# Tuning a minibinder against PhoB

The target, phosphate regulon transcriptional regulatory protein PhoB from Bacillota (possibly a single domain): MVRIEAVLRRTASRCGKLTFTGLTIKPAKGEAQVDGAPLELTNFEFRLLHMFMQHPGQILSRTQILDTIYENNEKAVTERTIDVHIKNLREKIKEKTPKDYIQTVRGMGYKFAAN

The starting binder, 72 residues long: HEIIIAVGKDYIIVRIEDGEVTATAYFLTADGEVPPIEITVDAEDADQEFIAEMIAFLLEIIENFRKAREAQ

Modelled complex:
Amino acid sequence: MVRIEAVLRRTASRCGKLTFTGLTIKPAKGEAQVDGAPLELTNFEFRLLHMFMQHPGQILSRTQILDTIYENNEKAVTERTIDVHIKNLREKIKEKTPKDYIQTVRGMGYKFAAN
Amino acid sequence: HEIIIAVGKDYIIVRIEDGEVTATAYFLTADGEVPPIEITVDAEDADQEFIAEMIAFLLEIIENFRKAREAQ
């Protein structure tokens, strides 16, 4: 969403942060941390996390995730790689906290929430 | 100083305190399943337009949550 990106870009330029229950990102620096511990994310993993934080409590199918992250003209093949990227993101978070922020909903997709 | 913006049972609180502006969305209709989401920025960096954009950002997140519930 153009307005959402504009807010995040201005937060980035002013060293702002976005927080969801111990999970914090600073878009200006491309930094993420959980419970005070830094997360070493790839560019794509950061984009996934950033997207998930904008849809809390929503069950997102793989197609919905791709449509939200990519503009039109994206390859259909990326649906198969999305699971790998989400798995890698979840593993990096799990190294730092027992909290499970990105949850698999069998047969439906993924949900961003904390339990 | 606080501003409260109600969206049904959900709400946004904007606070200006201790040199920071904090806007927090509370998802009370989620019954604890979705914790609050918060934007924090240094108050010296936040003019009225930026605060309005922070609110608009959180309103869109609440609307996305509301739409997802109706589809389920």

The site includes a target helix carrying Val7, Leu8, Thr11 and Arg14, a strand running from Gly16 to Phe20, and a patch around Pro56. The binder lays its fourth strand alongside the target strand and rests its helix across the rest.

All structures and outcomes here are computed, with nothing measured at the bench. Each round mutates the current lead and is compared with it.

## Round 1: I37Y, F57S, N64R

Q: Do I37Y, F57S and N64R leave binding better or worse than in the starting design?

A: Better, by prediction, and all three carry forward. Like the old isoleucine, binder Tyr37 packs on target Leu18 and Phe20, but it also touches Pro56 and hydrogen-bonds to Met53's backbone. On the binder helix, Ser57 trades much of phenylalanine's packing for a hydrogen bond to target Thr11. Binder Arg64 bonds to the backbone of target Pro56, where asparagine lay against His55. The new hydrogen bonds may help, though no mutation can be credited alone.

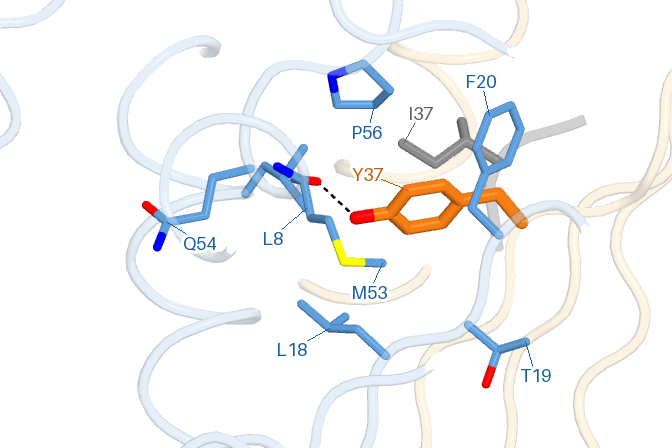
I37Y near target Leu18, Phe20, Met53 and Pro56, with the old side chain gray, the new one orange and target residues blue. Only one of the repeated predictions is pictured each time, with dashes for its possible hydrogen bonds; the description keeps to bonds found in a majority of the models.

## Round 2: P36A

Q: Does P36A change how well the binder holds on?

A: Yes, the predicted hold becomes far firmer, and Ala36 joins the lead. The binder's proline only grazed the target strand, whereas alanine pairs backbone to backbone with target Thr21. Proline has no backbone NH to donate, so replacing it probably lets the strand pairing extend.

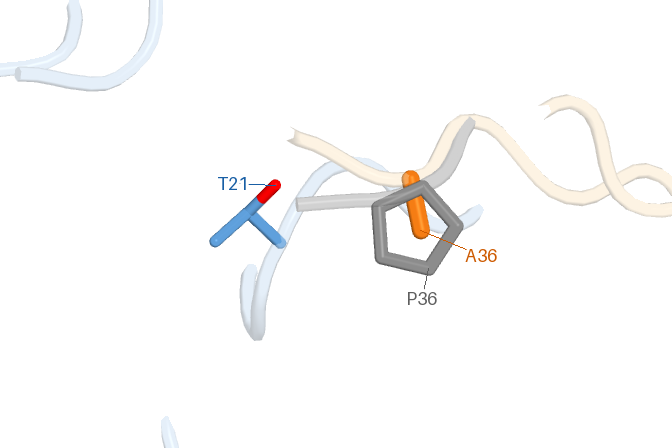
P36A beside target Thr21.

## Round 3: A36L, T40V, D47T

Q: Are A36L, T40V and D47T worth making?

A: Probably, yes. A gain in binding is predicted, and all are kept. Binder Leu36 retains the backbone pairing with target Thr21 and adds packing on Phe20. Binder Val40 repeats threonine's contacts with target Gly16 and Lys17, while loop position 47 has no steady contact before or after. Extra hydrophobic cover on target Phe20 is a plausible, untested explanation.

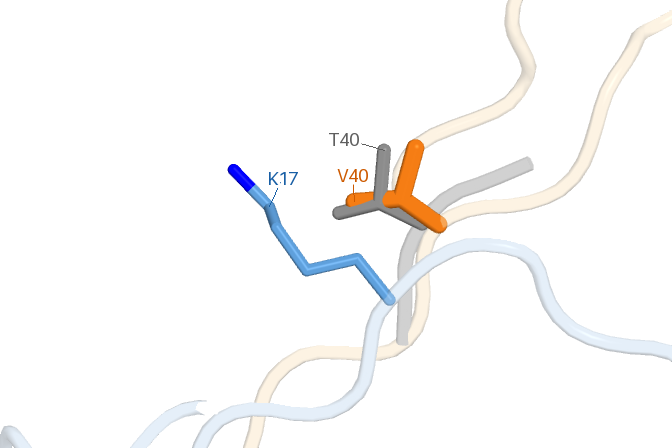
T40V beside target Lys17.

## Round 4: F50Q

Q: If only improvements make the cut, does F50Q qualify?

A: It doesn't; predicted binding goes down, and the lead stands. Phe50, on the binder helix, packs against target Thr11 and Arg14, while glutamine merely brushes Arg14. This spot seems to reward a broad nonpolar face lying against the carbon atoms of those side chains.

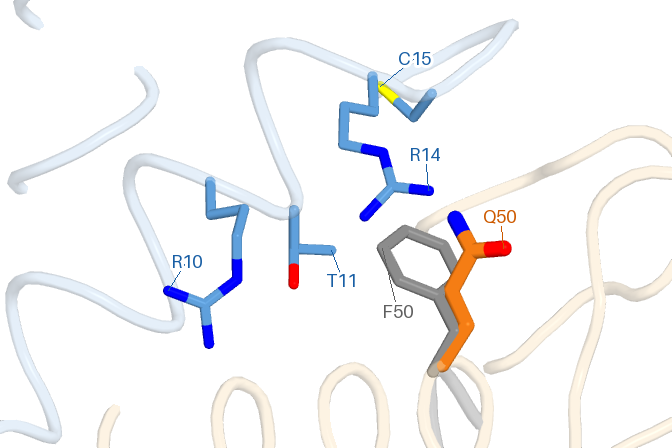
F50Q near target Arg10, Thr11, Arg14 and Cys15.

## Round 5: E38T, L59R, I61V

Q: What is the binding outcome of E38T, L59R and I61V?

A: A predicted reduction, so none is adopted. Binder Thr38 keeps glutamate's backbone pairing with target Thr19, and position 59 stays clear of the target. The visible loss is on the binder helix, where Ile61 spans target Leu8 and Pro56 but the shorter valine hardly reaches Pro56. That missing carbon is a reasonable suspect.

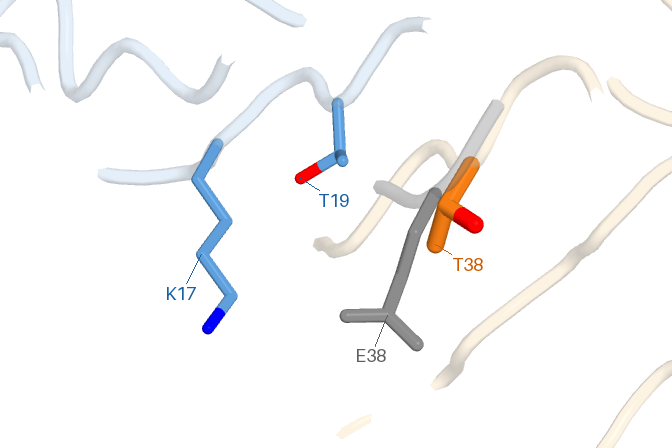
E38T beside target Lys17 and Thr19.

## Round 6: E38T, E60P, I61V

Q: Do E38T, E60P and I61V leave binding better or worse than in the current lead?

A: Far worse in the model, and the lead is unchanged. Binder Thr38 still pairs with target Thr19, and Val61 touches Pro56 but again misses Leu8. Binder Pro60 packs on target Ile4, as glutamate did. Since proline interrupts a helix's hydrogen bonds, it may explain why this fall is steeper than the previous one.

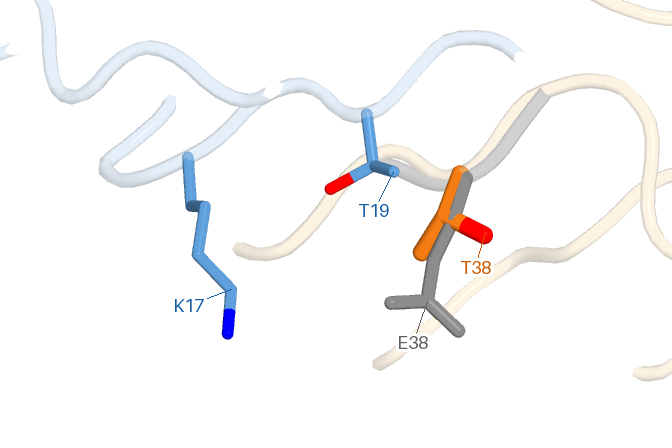
E38T with target Lys17 and Thr19.

## Round 7: Y11R, Y37F, I39Y

Q: Do Y11R, Y37F and I39Y alter the binder's hold?

A: Yes, the computed hold is firmer, and this becomes the lead. Binder Phe37 gives up tyrosine's hydrogen bond but packs on target Phe20, Met53 and Pro56, so that bond appears dispensable. Along the same strand, Tyr39 keeps isoleucine's contacts with target Thr11, Cys15 and Leu18 and adds a hydrogen bond to Thr11. Its ring may fill that space more fully. Binder position 11 has no steady contact either way.

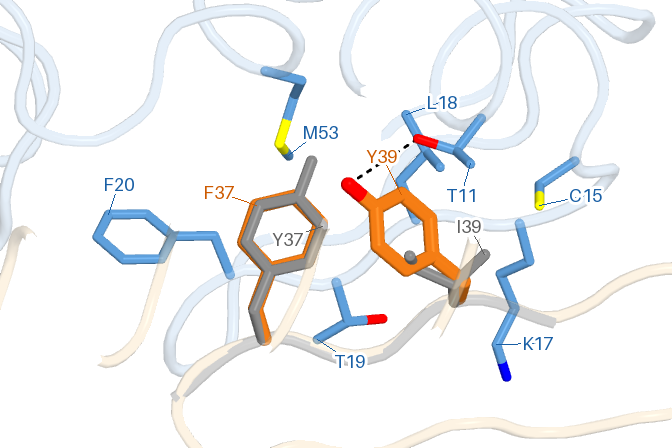
Y37F and I39Y among target Thr11, Cys15, Leu18, Phe20 and Met53.

## Round 8: I16R, F37M, L59R, R66Q

Q: Is it worth trying I16R, F37M, L59R and R66Q?

A: Probably, yes; binding is expected to rise, and all four carry forward. Only binder position 37 steadily touches the target. Its flexible methionine keeps target Phe20 and gains Leu18, but lets go of Met53 and Pro56. These contacts do not clearly explain the gain.

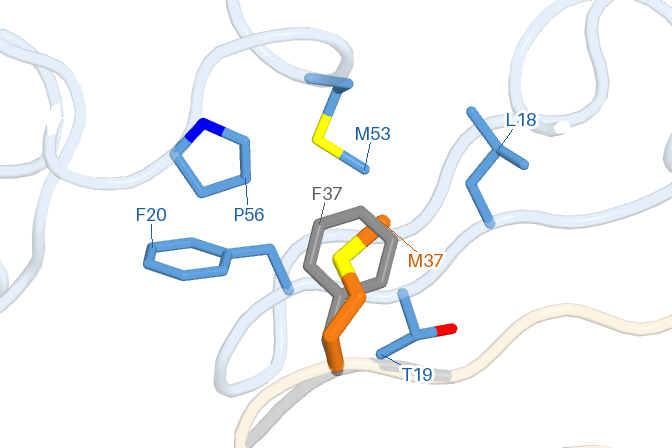
F37M near target Leu18, Phe20, Met53 and Pro56.

## Round 9: E38N, F50R, E60M

Q: With room only for gains, do E38N, F50R and E60M qualify?

A: They don't; modelled binding drops sharply, and they are discarded. Binder Arg50 hydrogen-bonds to the backbone of target Arg14, but brings two positive charges together and loses phenylalanine's packing on Thr11 and Cys15. Binder Asn38 adds a bond to target Thr19's backbone, and Met60 shifts from target Ile4 to Glu5, Val7 and Leu8. Given round 4, losing the binder's Phe50 is a likely contributor.

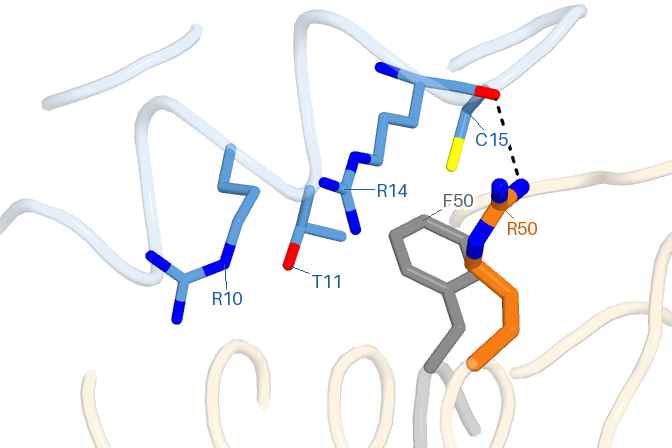
F50R near target Arg10, Thr11, Arg14 and Cys15.

## Round 10: R64M

Q: What does R64M do to binding?

A: A reduction is predicted, so Arg64 stays. From the binder helix, arginine hydrogen-bonds to target Gln58 and the backbone of Pro56. Methionine is also long, but it cannot donate those bonds and only skims the surface. This lone change suggests that the polar tip matters.

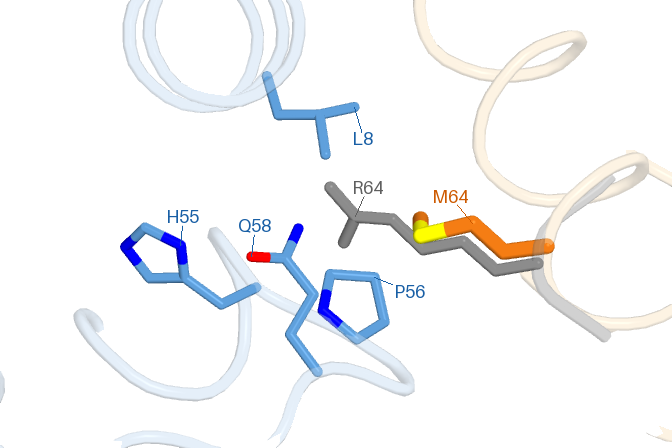
R64M near target Leu8, His55, Pro56 and Gln58.

## Round 11: L36F, E38S, F50Y, F65H

Q: Is binding better or worse with L36F, E38S, F50Y and F65H?

A: Far worse by prediction, and the set is dropped. In the lead, binder Leu36 and Glu38 pair with the target backbone, Phe50 covers the target helix, and Phe65 packs on target Phe20, Pro56, Gly57 and Ala113. Making both phenylalanines more polar could weaken that packing, but the variant cannot be placed reliably, so its contacts are unknown.

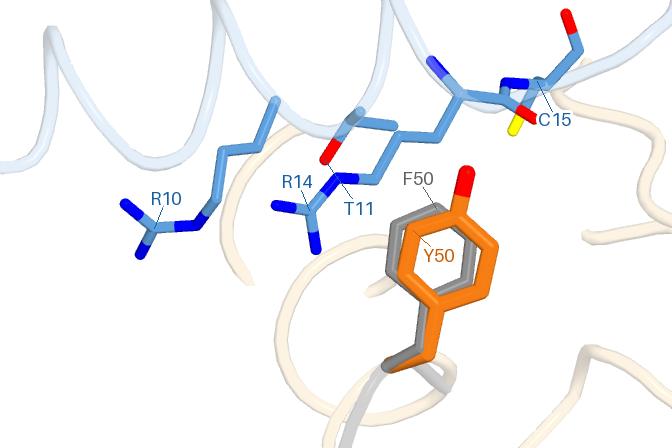
F50Y near target Arg10, Thr11, Arg14 and Cys15, with the variant overlaid on the earlier design's pose.

## Round 12: V34E, V41T, S57F

Q: Do V34E, V41T and S57F affect the hold on the target?

A: Yes, the predicted hold is greatly reduced, and the lead remains. Restoring binder Phe57 replaces serine's hydrogen bond to target Thr11 with packing on Leu8 and Ala12. Binder Tyr39 also moves from target Thr11 to Ala12, which suggests crowding. On the binder strand, Thr41 loses valine's packing on target Cys15, another possible cost, while position 34 makes no steady contact in either form.

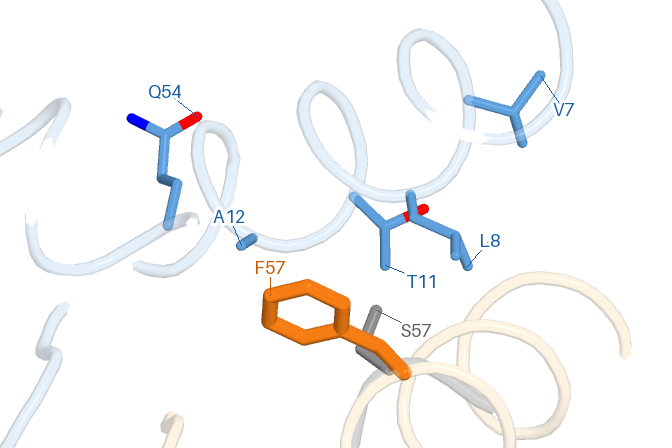
S57F near target Val7, Leu8, Thr11 and Ala12.

## Round 13: Y39F, E60D, R64Q

Q: Would Y39F, E60D and R64Q be worthwhile?

A: Probably not; binding is predicted to fall steeply, so they are left out. Binder Phe39 and Asp60 keep their predecessors' packing, on target Thr11, Cys15 and Leu18 and on Ile4, respectively. Binder Gln64 retains the bond to target Pro56 but loses Gln58. That echoes round 10, although such modest contact changes hardly explain so large a drop.

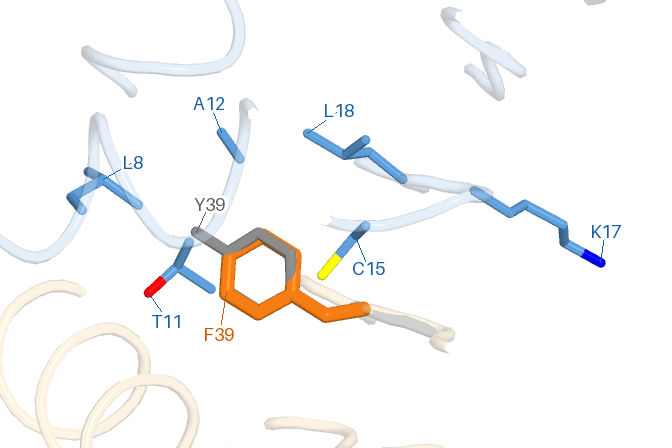
Y39F among target Thr11, Cys15 and Leu18.

## Round 14: M37F, F50W, S57L, R64F

Q: If the aim is tighter binding, do M37F, F50W, S57L and R64F qualify?

A: They don't; computed binding goes far down, and none is kept. No trustworthy pose emerges to show why. The mutations remove the side-chain hydrogen bonds of binder Ser57 and Arg64 and enlarge the ring at 50, beside the target helix. Binder Phe37, on the strand, featured in an earlier lead and is a less likely culprit.

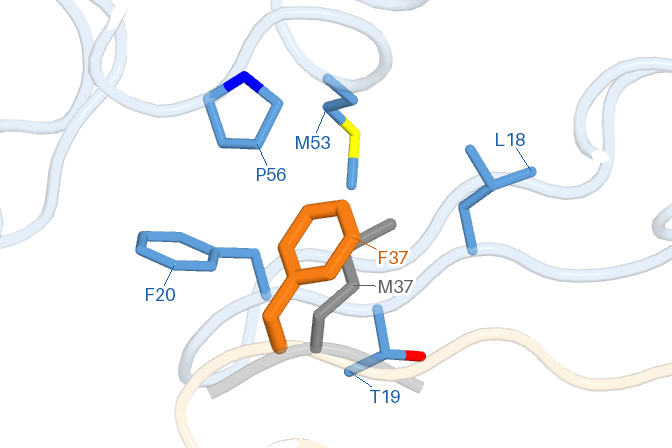
M37F near target Leu18, Phe20, Met53 and Pro56.

## Round 15: P35S, E38N, Y39F, S57L

Q: What is the outcome of P35S, E38N, Y39F and S57L?

A: A large predicted reduction, leaving the lead in place. Binder Ser35 still only grazes target Thr21, and Asn38 preserves the pairing with Thr19. Binder Leu57 loses serine's bond to target Thr11 and packs on Leu8 and Ala12, while binder position 39 slides from Thr11 to Ala12. The resemblance to round 12 suggests that bulk at 57 disturbs this region.

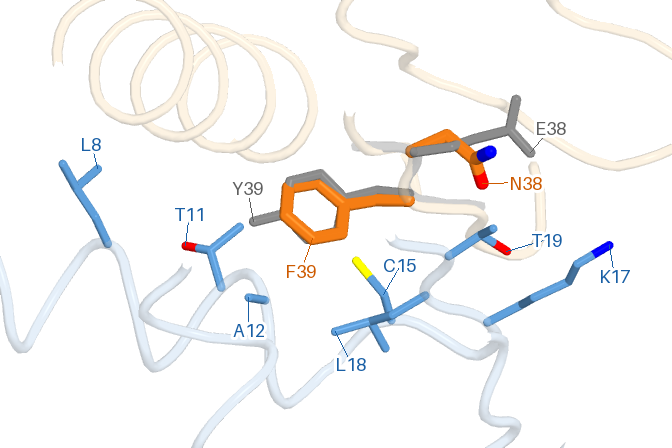
Y39F and E38N near target Thr11, Ala12, Cys15, Leu18 and Thr19.

## Round 16: F50L, E53L, F65L

Q: Do F50L, E53L and F65L leave binding better or worse?

A: Far worse, as modelled, and they are set aside. All sit on the binder helix. Leu50 keeps target Arg14 but loses Thr11 and Cys15, and Leu65 keeps only target Phe20. Binder Leu53 gains a backbone hydrogen bond to target Thr11 but forfeits glutamate's salt bridge with Arg10. Leucine seems to cover too little where the rings were, though the lost charge pair may also count.

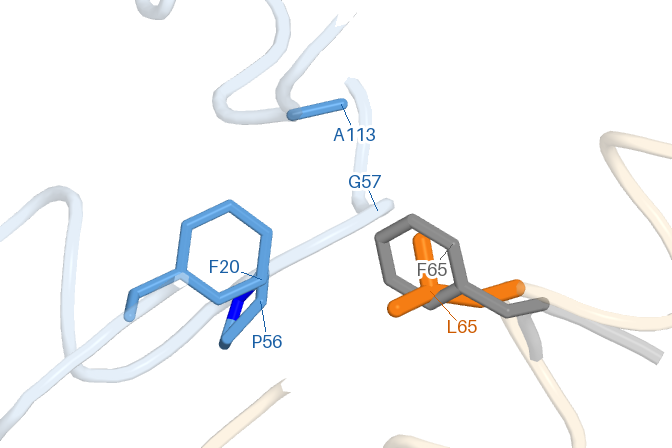
F65L near target Phe20, Pro56, Gly57 and Ala113.

## What this target wants

The best design comes from round 8. It has a confidently modelled interface and is predicted to bind far better than the start.

Its sequence: HEIIIAVGKDRIIVRREDGEVTATAYFLTADGEVPLMEYVVDAEDATQEFIAEMIASLREIIERFQKAREAQ

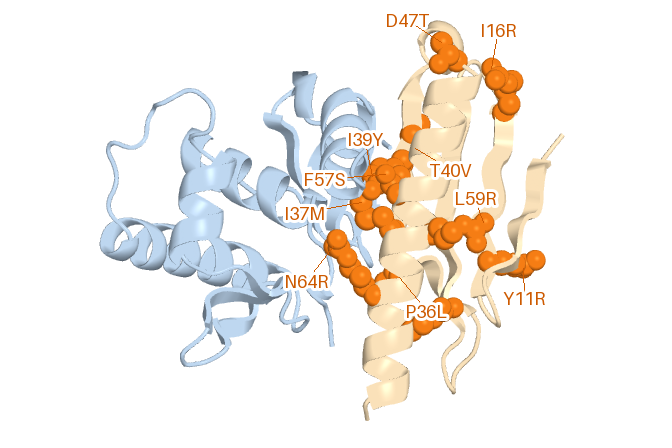
The whole final complex, with the target pale blue, the binder pale orange and side chains that differ from the start as orange spheres.

The predictions favor a binder strand that pairs with the target backbone through positions 36, 38 and 40, with no proline at 36. Its side chains are largely hydrophobic: Leu36 and Met37 on target Phe20, Tyr39 across Thr11, Cys15 and Leu18, and Val41 on Cys15.

On the binder helix, single mutations support phenylalanine at 50, against target Thr11 and Arg14, and arginine at 64, bonding to Pro56 and Gln58. Grouped mutations point less firmly to a small polar Ser57 beside target Thr11, Glu53 opposite Arg10, Ile61 spanning Leu8 and Pro56, and Phe65 over Phe20 and Pro56.

The same predictions argue against polar or positive residues at binder position 50, bulk at 57 alongside a ring at 39, proline within the helix, and nonpolar replacements for Arg64.